The target is a thermonuclease family protein from Oricola cellulosilytica.

Target sequence: MPVCGSGRRFNCVVDGDTLWVDGEKIRVANIDAPEVRGRCGRESVLAAEATRRLGHLLDRKPISIRALGSDRFGRTLAVVATPDGDVGEALVRQQLAVRWRGRREPASTLCAG

Starting minibinder sequence: QKERFVFPGIKDPEFLEIIERLLDKGEVDLAKRLIKAYDERKGLSPSMKRKIKELFEKYERRQ

Predicted structure:
Amino acid sequence: MPVCGSGRRFNCVVDGDTLWVDGEKIRVANIDAPEVRGRCGRESVLAAEATRRLGHLLDRKPISIRALGSDRFGRTLAVVATPDGDVGEALVRQQLAVRWRGRREPASTLCAG
Amino acid sequence: QKERFVFPGIKDPEFLEIIERLLDKGEVDLAKRLIKAYDERKGLSPSMKRKIKELFEKYERRQ
């Protein structure tokens, strides 16, 4: 699945926890990915890798979406999976995302060392 | 909990129609198994097509 460009967003990845599927904006449940415009170079590098990895996991795959609700921005909060497994769990296992704890991961965690 | 399936970049009308029909009949677990088999093989085998045809014929007899 390609990274989103400036045109119409139908099937593309925005970042490591946000994508468009058939014109619907999806937030991957229970994870927090590094920000593309990170607080430091390391966060930005991890964000780029997480974005590319999500696109690879979804590339030409059947996708299962189990909706859990919507957020205040109108995104569908969902568990997203393929036959290879839960994509959120895959990113956490590869250290490209962390489990969501109700808040964004502190810069001291992402930018240290 | 409502689970839905989407197939971006998969252009196989026969496969997509079969999945739609299975889901319409409430055969969610069978649809998941077929999706997995399709993904592993990168297509439908003739034997899978025959088994699916036989299954849908059974549904027609029960109506």

All structures and effects on binding described here come from computation, and none has been measured.

## Variant 1: binder positions 1 and 8

Mutating glutamine 1 to tyrosine and proline 8 to glutamine gives a large predicted loss against the reference, which is the starting design. In the reference, binder Gln1 hydrogen-bonds to target Arg66, while the ring of binder Pro8 rests against target Met1, Asn11 and Ile63. A flexible, polar glutamine may replace that ring poorly, but the variant cannot be placed reliably on the target.

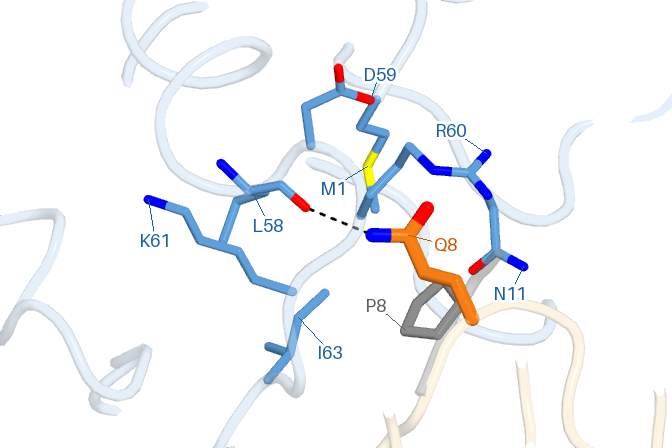
Proline 8 to glutamine near target Met1, Asn11 and Ile63, with the old side chain gray, the new one orange and target residues blue. Dashes in these pictures mark polar contacts in a single prediction; the description keeps to bonds found in a majority of the models.

## Variant 2: binder positions 3 and 7

With glutamate 3 to glutamine and phenylalanine 7 to tryptophan, predicted binding is greatly reduced. Binder Glu3 normally hydrogen-bonds to target Ser64, and binder Phe7 lies against target Pro62, a common pairing of aromatic and proline rings. Both mutations look conservative, yet the modelled complex is too uncertain to show what changes.

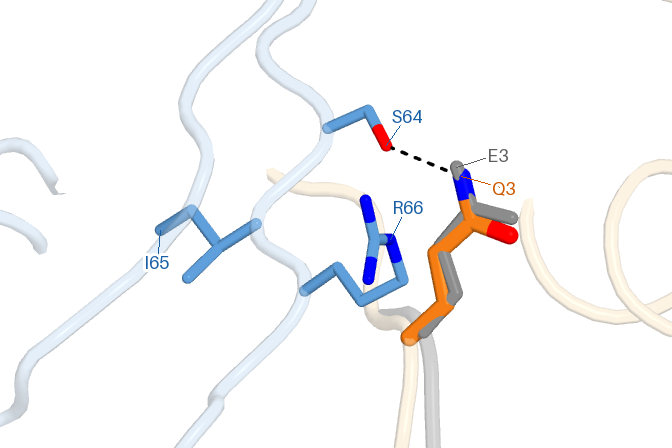
Glutamate 3 to glutamine beside target Ser64, Ile65 and Arg66.

## Variant 3: binder positions 7 and 42

Phenylalanine 7 to alanine, together with lysine 42 to glutamate, produces a large predicted loss. Reversing the charge of binder Lys42 could relieve repulsion from nearby target Lys61, but alanine removes the ring that meets target Pro62. The lost ring may outweigh any electrostatic benefit, though no dependable structure emerges to test this.

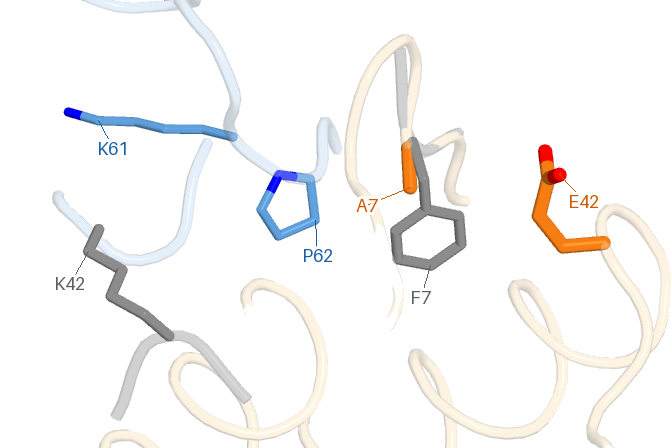
Phenylalanine 7 to alanine and lysine 42 to glutamate, with target Lys61 and Pro62.

## Variant 4: binder positions 3 and 7

Combining glutamate 3 to isoleucine with phenylalanine 7 to tryptophan sharply reduces predicted binding. Binder Ile3 touches target Arg66, but its hydrocarbon side chain cannot hydrogen-bond to target Ser64. Binder Trp7 still meets target Pro62, whereas binder Asp39 loses contact with it. The missing bond or the bulkier ring could be responsible.

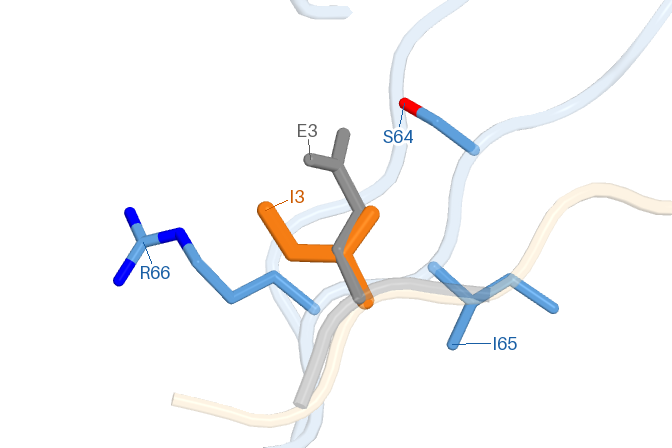
Glutamate 3 to isoleucine beside target Ser64, Ile65 and Arg66.

## Variant 5: binder positions 1 and 5

Glutamine 1 to histidine and phenylalanine 5 to tyrosine bring a large predicted loss. The original binder residues contact target Arg66 and Ser64, respectively. Tyrosine adds only a hydroxyl and histidine can still form hydrogen bonds, so without a well-defined complex the loss remains unexplained.

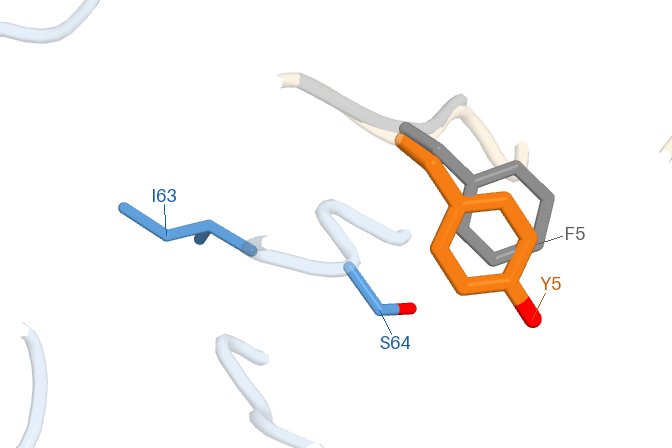
Phenylalanine 5 to tyrosine near target Ile63 and Ser64.

## Variant 6: binder positions 1 and 10

After glutamine 1 to serine and isoleucine 10 to valine, predicted binding is reduced. Binder Ser1 still touches target Arg66 but forms no hydrogen bond. Binder Ile10 nestles against target Arg60, Lys61 and Pro62, whereas valine, one carbon shorter, makes no lasting contact. Both side chains seem to lack the reach of the originals.

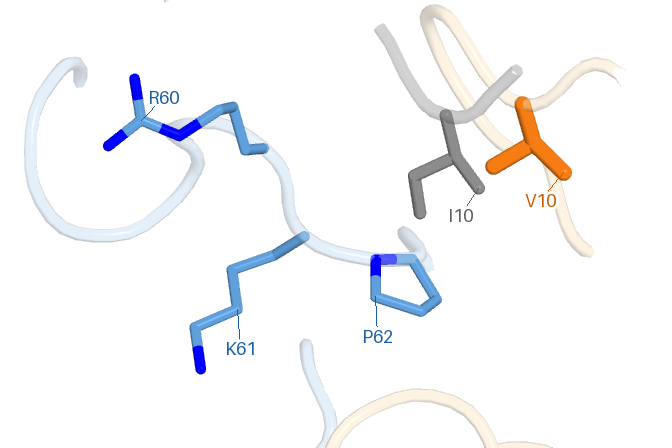
Isoleucine 10 to valine beside target Arg60, Lys61 and Pro62.

## Variant 7: binder positions 3 and 39

Changing glutamate 3 to asparagine and aspartate 39 to threonine lowers predicted binding greatly. Helical binder Asp39 forms a salt bridge with target Lys61 and touches target Pro62 and Pro83, although it also sits near the like-charged target Asp84. Threonine cannot keep the salt bridge, and asparagine may be a poorer partner for target Ser64. The variant's position on the target is unresolved.

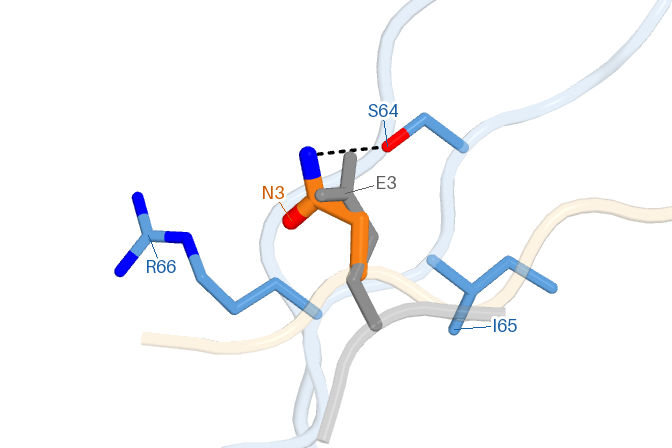
Glutamate 3 to asparagine beside target Ser64, Ile65 and Arg66.

## Variant 8: binder positions 2 and 5

Lysine 2 to glutamate, paired with phenylalanine 5 to tyrosine, yields a large predicted loss. Binder Lys2 only grazes target Ile65, Arg66 and Ala67, so it has little direct contact to lose. Again no reliable complex forms with tyrosine at binder position 5, which casts suspicion on that mutation without isolating it.

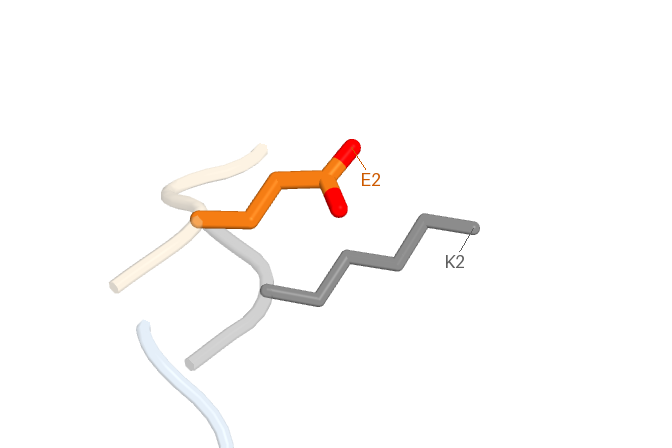
Lysine 2 to glutamate, with no target residue close enough to be drawn.

## Variant 9: binder positions 8 and 10

Proline 8 to asparagine and isoleucine 10 to valine leave predicted binding much reduced. Both alter the binder loop that covers target Met1, Asn11 and Arg60 through Ile63. Removing proline frees the backbone while valine trims the contact surface, which may explain why no clear binding arrangement is found.

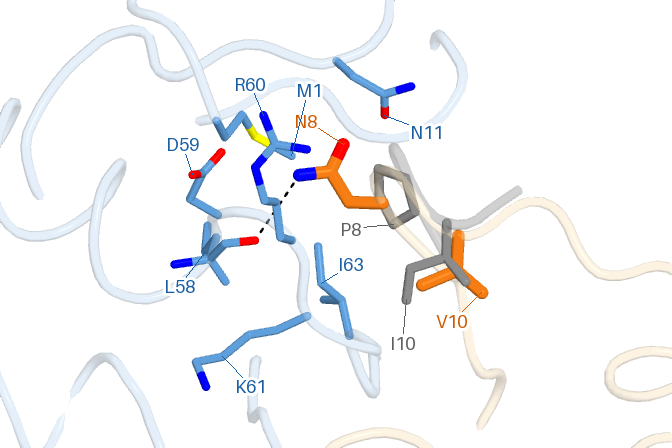
Proline 8 to asparagine and isoleucine 10 to valine, near target Met1, Asn11, Arg60, Lys61 and Ile63.

## Variant 10: binder positions 3 and 35

For glutamate 3 to threonine with isoleucine 35 to arginine, the predicted loss is large. Binder Ile35 offers a nonpolar surface to target Pro62, and arginine would put a positive charge in a region that already holds target Arg60 and Lys61. The hydrogen bond to target Ser64 is also at risk, but the structure is too doubtful to confirm either effect.

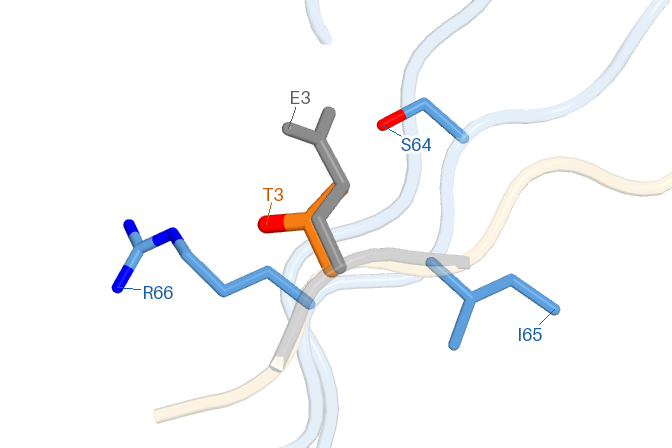
Glutamate 3 to threonine beside target Ser64, Ile65 and Arg66.

## Variant 11: binder positions 4 and 39

Mutating arginine 4 to tyrosine and aspartate 39 to glutamate causes a steep predicted loss. Binder Arg4 forms a salt bridge with target Glu24, and both its backbone and side chain engage target Ile65. Tyrosine removes that charge, while glutamate lengthens the partner of target Lys61. Disturbing both salt bridges is a plausible cause, although the variant has no trustworthy placement.

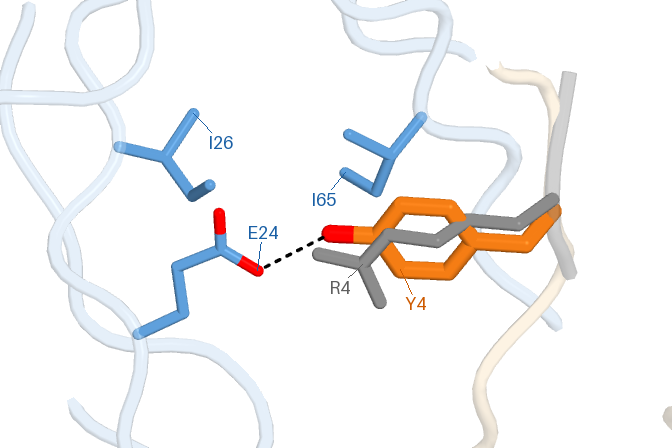
Arginine 4 to tyrosine near target Glu24, Ile26 and Ile65.

## Variant 12: binder positions 3 and 6

With glutamate 3 to serine and valine 6 to serine, predicted binding is greatly reduced. Binder Ser3 retains the hydrogen bond to target Ser64. Binder Ser6 keeps the backbone bond to target Ile63, but trades valine's nonpolar contacts with target Val21 and Ile63 for a hydrogen bond to target Asp22.

Binder Arg4 gains bonds to target Asp22 and the Val21 backbone, while binder Asp39 loses target Lys61, Pro62 and Pro83. The new polar contacts apparently do not compensate for the losses.

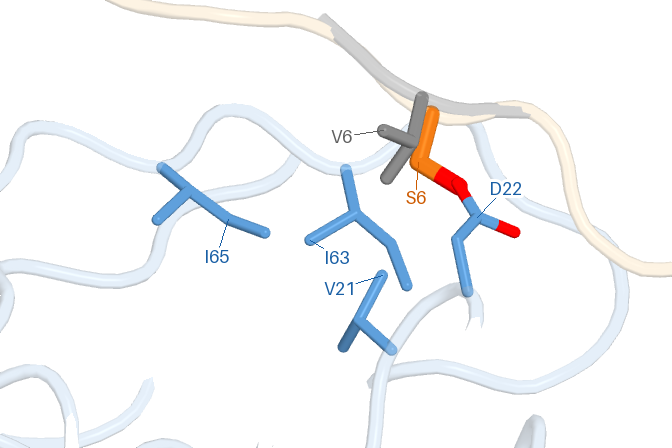
Valine 6 to serine among target Val21, Asp22, Ile63 and Ile65.

## Variant 13: binder positions 6 and 34

Valine 6 to alanine and leucine 34 to isoleucine give a predicted gain, and this variant becomes the reference. Binder Ala6 preserves the backbone bond to target Ile63 but gives up valine's side-chain contacts, and neither residue at binder position 34 touches the target consistently. The contacts do not explain the gain. They do suggest that the serine variant suffered from something other than reduced size at position 6, perhaps polarity or its companion mutation.

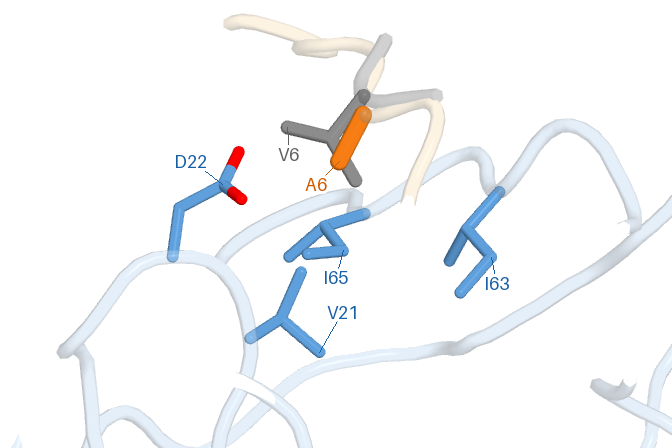
Valine 6 to alanine among target Val21, Asp22, Ile63 and Ile65.

## Variant 14: binder positions 4 and 10

Arginine 4 to tyrosine and isoleucine 10 to valine reduce predicted binding relative to the new reference. Binder Tyr4 keeps its interactions with target Ile65, but a neutral hydrogen bond replaces the salt bridge to target Glu24. Binder Val10 again falls short of target Arg60, Lys61 and Pro62. Either change could account for the loss.

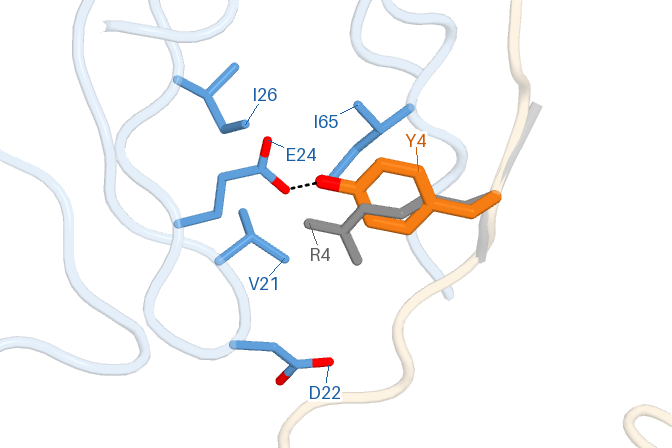
Arginine 4 to tyrosine near target Asp22, Glu24 and Ile65.

## Variant 15: binder positions 17 and 27

With glutamate 17 to arginine and glutamate 27 to arginine, predicted binding is improved, and both mutations join Ala6 and Ile34 in the reference. Neither glutamate has a persistent target contact, nor does binder Arg17. Binder Arg27, however, reaches from its loop to hydrogen-bond with the backbone of target Pro83.

The helices also appear to settle differently. Binder Ile18 and Ile34 now meet target Pro62, and binder Arg41 forms a salt bridge with target Asp22. Binder Ile35 and Asp39 leave target Pro62, and the bridge to target Lys61 disappears. The gain may reflect this whole rearrangement and cannot be assigned to one arginine.

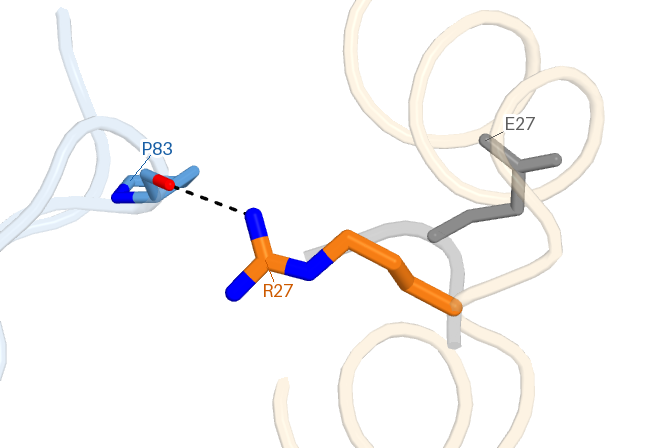
Glutamate 27 to arginine near target Pro83, with the old binder laid onto the new pose.

## Variant 16: binder positions 3 and 22

Glutamate 3 to tryptophan and leucine 22 to methionine result in a predicted loss. Binder Trp3 spreads over target Ser64, Ile65, Arg66, Val79 and Ala81 but lacks the hydrogen bond to Ser64. Binder Met22 lies against target Pro83, which leucine only brushes. More contact evidently does not ensure a better fit.

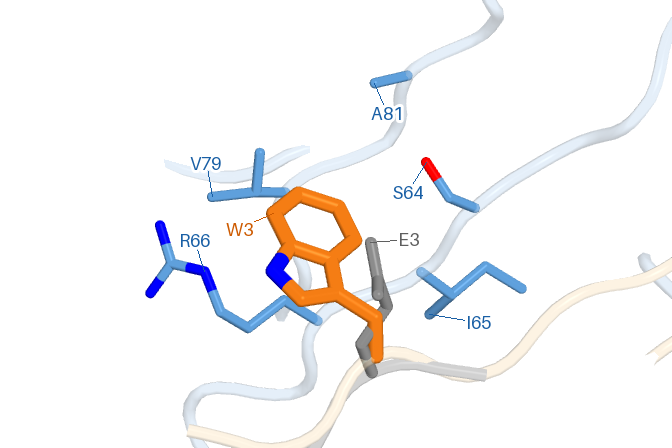
Glutamate 3 to tryptophan near target Ser64, Ile65, Arg66, Val79 and Ala81.

## The final design and the target's preferences

The best design is variant 15, which carries Ala6, Arg17, Arg27 and Ile34. Its interface is modelled with confidence, and its predicted binding is greatly improved over the start.

Final sequence: QKERFAFPGIKDPEFLRIIERLLDKGRVDLAKRIIKAYDERKGLSPSMKRKIKELFEKYERRQ

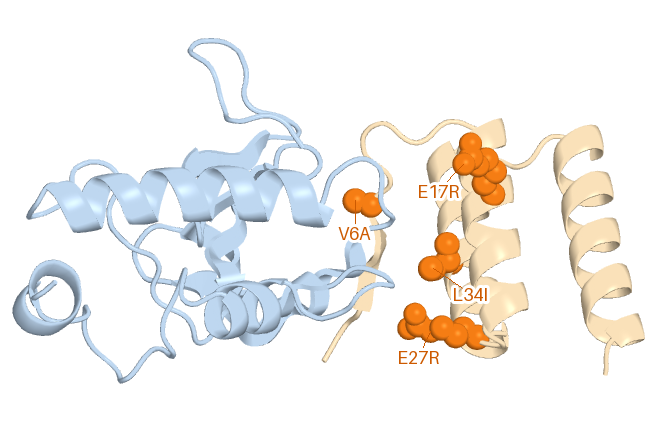
The final complex, with the target pale blue, the binder pale orange and side chains that differ from the start as orange spheres.

The predictions favor a binder strand paired with the target's strand, through backbone bonds from binder positions 4 and 6 to target Ile65 and Ile63. Along it, they favor Glu3 for target Ser64, positively charged Arg4 for target Glu24, aromatic Phe5 against target Ser64, and a small, nonpolar residue at position 6. Binder Pro8 covers target Met1, Asn11 and Ile63.

Target Pro62 appears to want nonpolar neighbors, supplied by binder Phe7, Ile10, Ile18 and Ile34. Farther out, the long, positive side chains of binder Arg27 and Arg41 reach the target's Pro83 backbone and Asp22.

Because mutations come in pairs, the cautions are provisional. The predictions argue against replacing binder Gln1, Glu3, Phe5, Phe7 or Pro8, neutralizing Arg4, shortening Ile10, or placing serine at position 6. Both predicted gains leave the binder's strand pairing and adjoining loop intact and include mutations at positions that initially make no steady contact with the target.